# Designing a nanobody for a charged and aromatic surface

The site on UDP-4-amino-4,6-dideoxy-N-acetyl-beta-L-altrosamine N-acetyltransferase from Bacillaceae posed a mixed chemical problem. Arginines and glutamates lay among aromatic rings and polar amides, so a binder had to cover greasy surface without stranding charges or hydrogen-bonding groups. All structures here were modeled, and every effect on binding is a prediction drawn from them.

Target sequence: MMELRELTEEYLPIVLQWRNSDHVRFVMYNQDKISWEEHQSWFERISNNPAHRVFLYFAEQKPLGLVQISEINKNHKRCYWGFYIGEKDAPKGSGTKMGQLAIDKMFSDLQMNKICAEVMETNKISLAYHKKLGFEREGLFKQHIKNGDSYLNVVTMALLRENWKG

Starting nanobody: QVQLVESGGGLVQPGGSLRLSCAASGFPLNFYSNYWVRQAPGKGPEWLSHMNRDGEPTKYTDSVKGRFTISRDNAKNTLYLQMNSLKPDDTAVYYCVAESVRDFYSAYWGQGTQVTVSS

Predicted structure:
């Protein structure tokens, strides 16, 4: 049984552990470790804002990953998403299943028409993942993220409801 | 080069009004979620209001709802907070924040501007 459950306070410790792990942290825009206080502040901020929804991906009652849906705009039926698999030993295919469940929720439950993504150009795995799910490149934010003494480009991608096969 | 600068704070009597400005340079504000946050002496930060990338306010905390209005001028790359019916409890340092839509821990913060409400 695989499902998405809305993030609750009970799971904040494991989410922070995932976010601060090397395999998650080093593919984020902010690569510094996050403090517990900052993490709690984040949770309070998102809990009371209808433009942000955060879910945990569960398989067999075990939380394995996180999906963030942000900039939910009911007028334009458009949102952004981000995600990661937190557990390093998650079963093969967990990322794909999590993505399918999340996209289904965004198009059906949240009634979106367009899902947007920002992917660092150097993150070839994520680019391939989005392409596999049917996302198409829409543009490039040049030198969008400062990384030490250099800058990183960000690819913008999107998936339209009419192109989603479910 | 990337910077958020707040201004418009100061001393005001109870019942008065102020308009805070937050000028961004080095990046477009409308590529980020925008917030106003205040921190009163001896208290933790209070996240007051949120504006999405489309320029729509999506949240006001109960303590300021109906009295404060967030707005943004994309041509001037500036976020505003109109504060009306000010109370002594509104005394704080006010910050603007530009937060990534992809990584909520990736955000630019201003230096803050002091607002003091006192007779």
């Amino acid at each position: 049984m695989m499902e998405l459950r809305e993030l609750t306070e009970e799971y904040l410790p494991i989410v922070l552990q995932w976010r601060n792990s090397d395999h998650v942290r080093f593919v984020m825009y902010n690569q510094d470790k996050i403090s517990w206080e900052e993490h709690q502040s984040w949770f309070e901020r998102i809990s009371n804002n209808p433009a942000h929804r955060v879910f945990l991906y569960f398989a067999e009652q075990k939380p394995l990953g996180l999906v963030q849906i942000s900039e939910i705009n009911k007028n334009h039926k458009r949102c952004y998403w981000g995600f990661y698999i937190g557990e390093k030993d998650a079963p093969k295919g967990s990322g794909t299943k999590m993505g399918q469940l999340a996209i289904d929720k965004m198009f059906s439950d949240l009634q979106m028409n367009k899902i947007c993504a920002e992917v660092m150009e150097t993150n070839k795995i994520s680019l391939a993942y989005h392409k596999k799910l049917g996302f198409e490149r829409e543009g490039l934010f040049k030198q969008h993220i400062k990384n030490g003494d250099s800058y990183l480009n960000v690819v913008t991608m999107a998936l339209l409801r009419e192109n989603w096969k479910g | 080069q990337v910077q958020l600068v707040e201004s418009g704070g100061g001393l005001v009597q109870p019942g008065g009004s102020l308009r805070l400005s937050c000028a961004a340079s080095g990046f477009p504000l409308n590529f980020y979620s925008n917030y106003w946050v205040r921190q009163a002496p001896g208290k933790g930060p209070e996240w007051l209001s949120h504006m999405n990338r489309d320029g729509e306010p999506t949240k006001y905390t109960d303590s300021v709802k109906g009295r404060f209005t967030i707005s943004r001028d994309n041509a001037k790359n500036t976020l505003y907070l109109q504060m009306n019916s000010l109370k002594p409890d509104d005394t704080a340092v006010y910050y603007c924040v530009a937060e990534s839509v992809r990584d909520f821990y990736s955000a630019y913060w201003g230096q803050g501007t002091q607002v003091t409400v006192s007779s």

Residues are numbered sequentially along each chain, not by an antibody scheme. Each trial edited the reference, meaning the best nanobody so far.

## Trial 1: R102V and Y105G

R102V and Y105G, both in CDR3, came out ahead of the start in the prediction. V102 still packed against target Y29 and E118 but lacked arginine's hydrogen bonds to the target backbone. G105 gave up tyrosine's broad contact with target R19, I34, E38, H39 and W42.

Elsewhere, binder Y35 and H50 gained contacts with target N49. Smaller side chains may have let the nanobody settle differently, though neither edit was tested alone. This design became the reference.

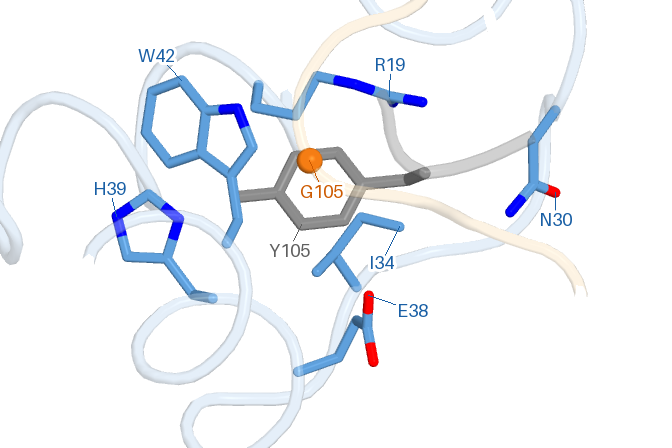
Y105G near target R19, I34, H39 and W42, with the old side chain gray, the new one orange and target residues blue. Throughout, dashed lines are the polar contacts of just the one model drawn; some don't hold up in repeat predictions, and the text doesn't count them.

## Trial 2: S33E and E56P

With S33E in CDR1 and E56P in CDR2, computed binding went down. Binder S33 had hydrogen-bonded to target E71; glutamate reached target H52 instead but placed its negative charge near E71. P56 lost the hydrogen bond to target N73. Either the repulsion or the missing bond could have been responsible, and both edits were dropped.

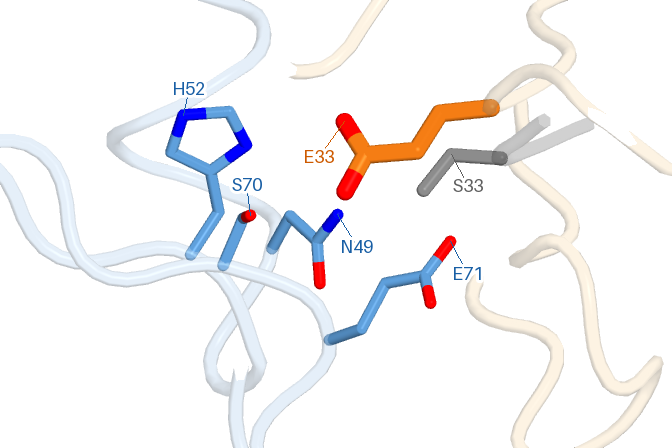
S33E beside target N49, H52, S70 and E71.

## Trial 3: S100G and V101P

The CDR3 pair S100G and V101P ranked about level with the reference. Binder S100 had only grazed target Y29, so glycine sacrificed little. P101 kept a backbone hydrogen bond to target Q68 and packing on Y80, but lost the bond to S70 and contact with E71. Those losses had no evident net cost, but the pair was not kept.

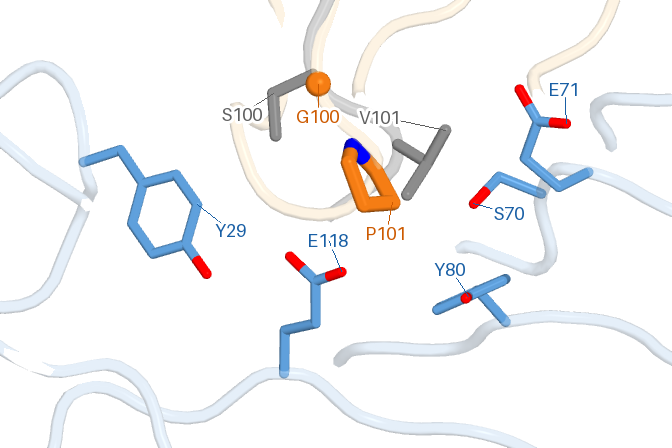
V101P and S100G with target Y29, S70, E71 and Y80.

## Trial 4: T58I, V101I and V102Y

T58I in CDR2, with V101I and V102Y in CDR3, was predicted to diminish binding. Position 58 stayed marginal to the interface. I101 packed on target S70 instead of hydrogen-bonding to it, and Y102 left target Y29 for Y80 and W81 while still touching E118. Binder Y35 and H50 also lost their hold on target N49. The cost could not be assigned to one edit, and all were discarded.

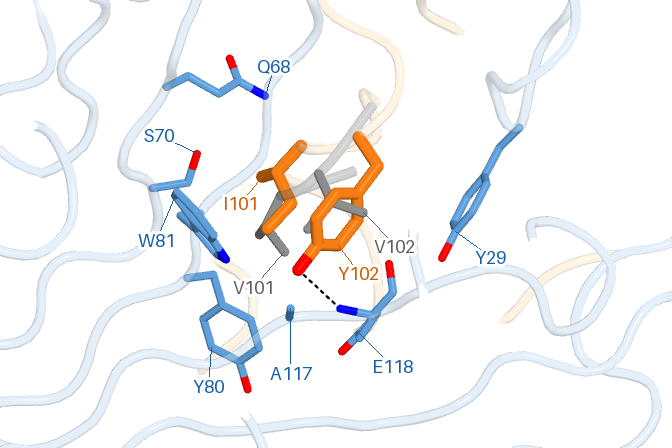
V102Y and V101I among target Y29, S70, Y80, W81 and E118.

## Trial 5: F31R

F31R in CDR1 left computed binding essentially unchanged. Arginine packed against target F141 and H144, as phenylalanine had. Its long chain and flat guanidinium group can lie against rings, which may explain the tolerance. The reference kept F31.

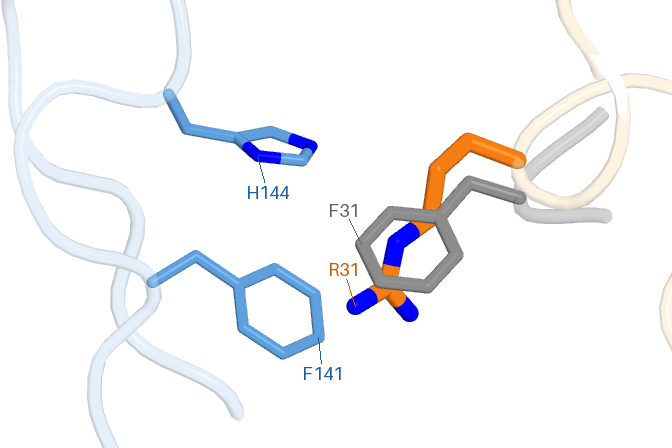
F31R against target F141 and H144.

## Trial 6: N30S

The CDR1 edit N30S ranked neither higher nor lower. Neither side chain made lasting contact with the target, so this small polar swap probably had little to act on. It was not adopted.

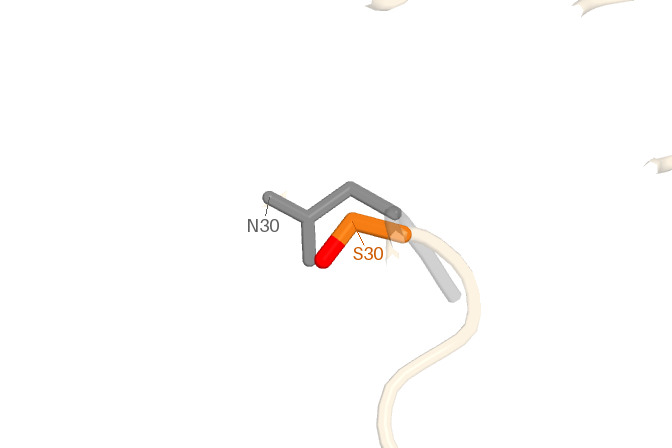
N30S, with no target residue near enough to be drawn.

## Trial 7: E99A and D103F

E99A and D103F, both in CDR3, came out far behind in the prediction. A99 still touched target R45 but could not form glutamate's salt bridge. Binder D103 had paired with target R19 and hydrogen-bonded to the backbone of target N30, whereas phenylalanine merely brushed nearby residues.

Stripping the counter-charges from these arginines was the likely cause, although the edits' separate costs remained unknown. Both acids stayed.

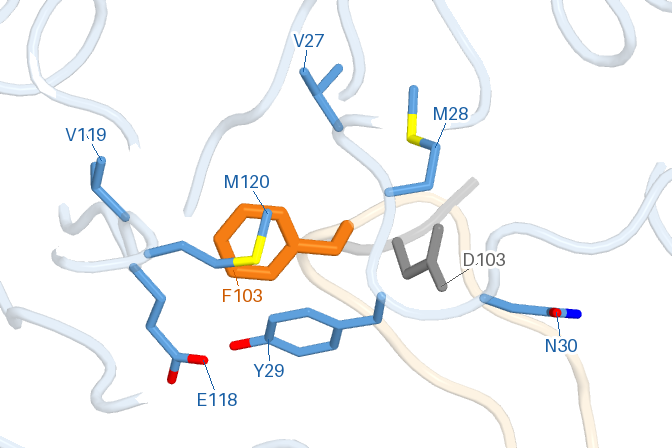
D103F near target M28, Y29, N30 and E118.

## Trial 8: F31W

F31W in CDR1 was computed to be unfavorable. Tryptophan met the same target residues, F141 and H144, while binder V101 lost its backbone bond to target Q68 and binder K59 left target N48. Since flexible arginine had been tolerated, the broad, rigid indole may have shifted the fit. The edit was rejected.

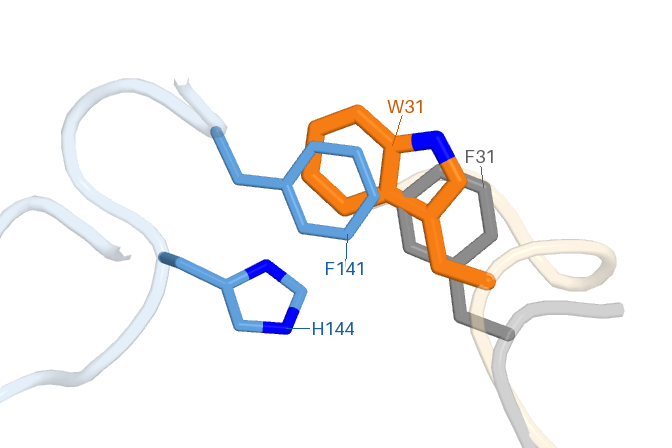
F31W against target F141 and H144.

## Trial 9: F31Y and G105I

Combining F31Y in CDR1 with G105I in CDR3 ranked lower. Y31 preserved the packing on target F141 and H144. I105 reached target R19, I34, H39 and W42, much as the original tyrosine had, and its backbone bonded to target R45. These added contacts did not explain the decline, and neither edit was isolated or kept.

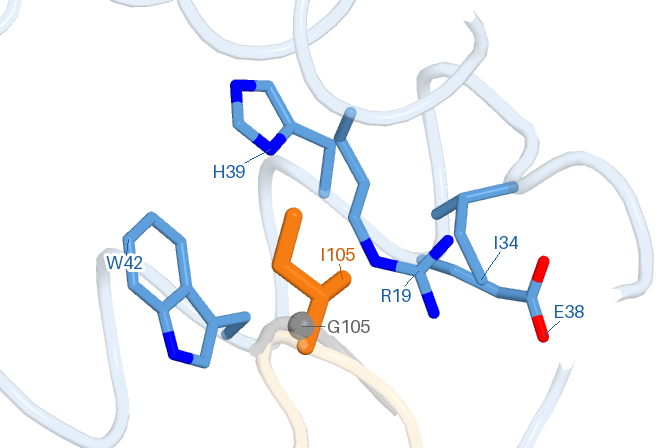
G105I among target R19, I34, E38, H39 and W42.

## Trial 10: S106P

S106P in CDR3 was predicted to boost binding. Serine had packed on target N30; proline did so too and reached target I34, while the backbone of binder G105 gained a hydrogen bond to target R45. The nonpolar ring plausibly suited I34 and steadied the loop. The edit entered the reference.

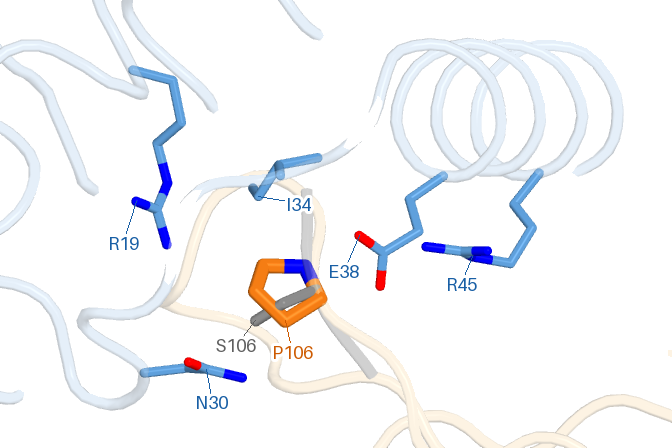
S106P near target N30, I34 and R45.

## Trial 11: D54N

Computed binding went down with D54N in CDR2. Aspartate had formed a salt bridge with target R78 and a hydrogen bond to N73, but asparagine scarcely reached either. Losing the charge relieved a repulsion with target E71, yet the lost pairings apparently mattered more. D54 was retained.

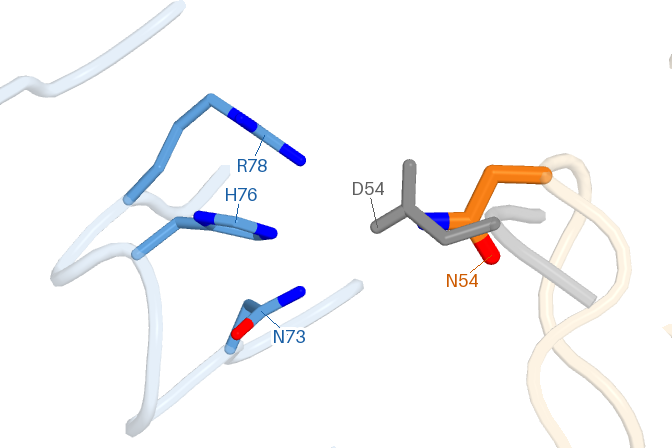
D54N beside target N73, H76 and R78.

## Trial 12: Y35F

Y35F in CDR1 ranked higher. Without the hydroxyl, the ring stayed on target R45 and packed against N49 instead of hydrogen-bonding to it. Binder S33 switched its hydrogen bond from target E71 to N49, and binder K59 gained one to target N48. With N49 served by another partner, the hydroxyl was seemingly dispensable. F35 was carried forward.

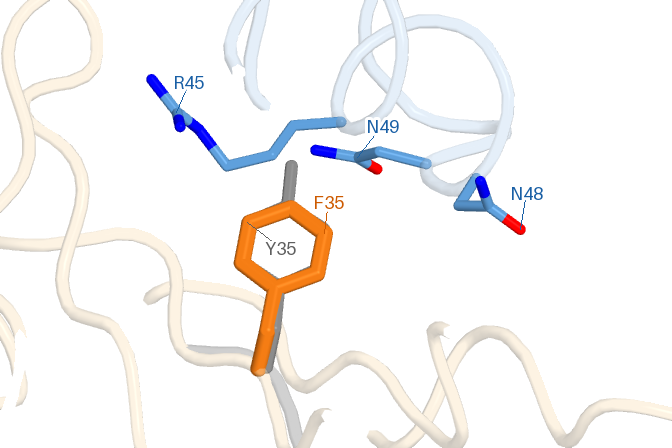
Y35F beside target R45, N48 and N49.

## Trial 13: F31R, S100N and V102F

F31R in CDR1, together with S100N and V102F in CDR3, was computed to be favorable. R31 kept contact with target F141 and H144. N100 packed on target Y29, which serine had only skimmed, while F102 moved from Y29 to target Y80 and stayed on E118.

F31R had been neutral earlier, so the CDR3 pair was the likelier source of the gain. Tyrosine at 102 had also reached Y80 in a lower-ranked design, so that contact alone guaranteed nothing. All three edits joined the reference.

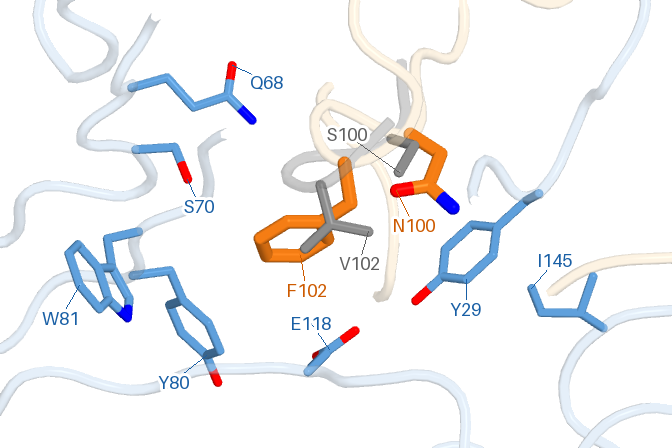
V102F and S100N with target Y29, Y80, W81 and E118.

## Trial 14: K59Q and V101I

K59Q in CDR2 and V101I in CDR3 made no clear difference to the prediction. Q59 stayed against target N48 and P50 but lost lysine's hydrogen bond to N48. I101 added packing on target E71, while binder D54 lost its bonds to target N73 and R78. Gains and losses may have canceled, and the reference stood.

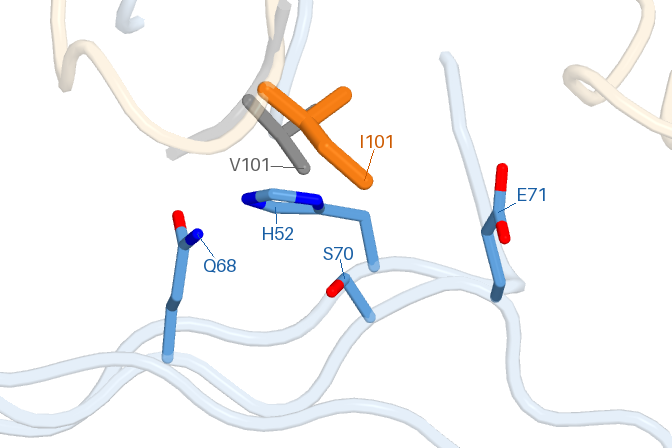
V101I among target H52, Q68, S70 and E71.

## Trial 15: R53Y

With R53Y in CDR2, computed binding held steady. Tyrosine forfeited the salt bridge to target E118 but preserved the backbone bond to E71 and the packing on E71 and Y80. This suggested that the position depended more on packing and backbone placement than on charge. R53 remained.

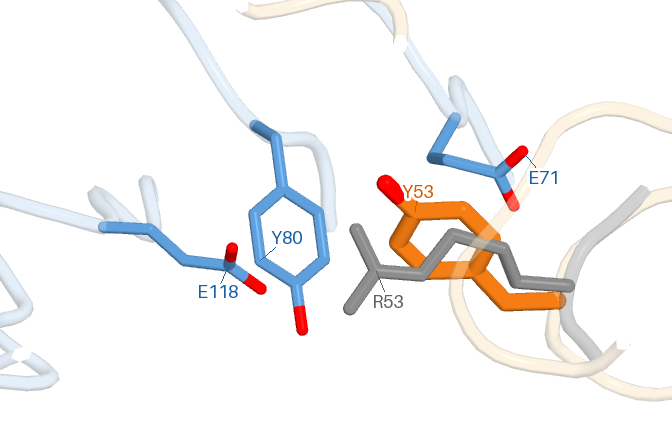
R53Y beside target E71, Y80 and E118.

## The best design

The design from trial 13 was the best overall and ranked far above the start, with a confidently predicted interface. It carried F31R, Y35F, S100N, V102F, Y105G and S106P.

Final nanobody: QVQLVESGGGLVQPGGSLRLSCAASGFPLNRYSNFWVRQAPGKGPEWLSHMNRDGEPTKYTDSVKGRFTISRDNAKNTLYLQMNSLKPDDTAVYYCVAENVFDFGPAYWGQGTQVTVSS

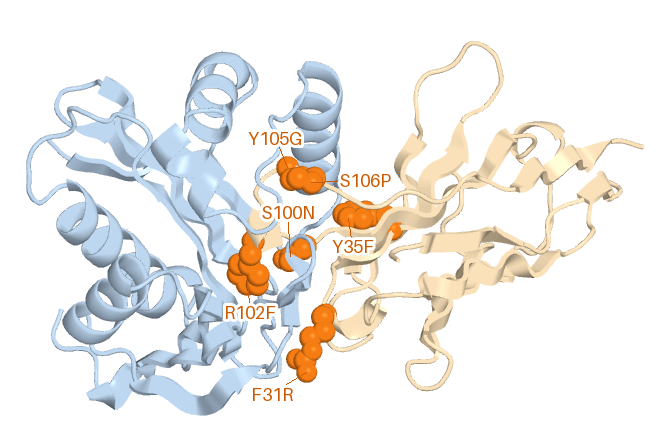
The final complex, with the target pale blue, the binder pale orange and side chains that differ from the start as orange spheres.

## What this target wants from a binder

The predictions favored acids at binder positions 54, 99 and 103. In the final model, D54 paired with target R78, E99 paired with target R45, and D103 hydrogen-bonded to the backbone of target Y29 and N30.

Around these, they favored phenylalanine at 35 against target R45 and N49, and proline at 106 against target I34. Glycine at 105, and N100 with F102 against target Y29 and Y80, were supported only in combination with other edits. Binder F104 packed broadly on the target's strands but was never varied. Position 31 accepted phenylalanine or arginine, and position 53 arginine or tyrosine.

The predictions argued against neutralizing D54, replacing E99 and D103 together, or putting tryptophan at 31. Less certainly, they discouraged an acid at 33 near target E71 and bulk at 105.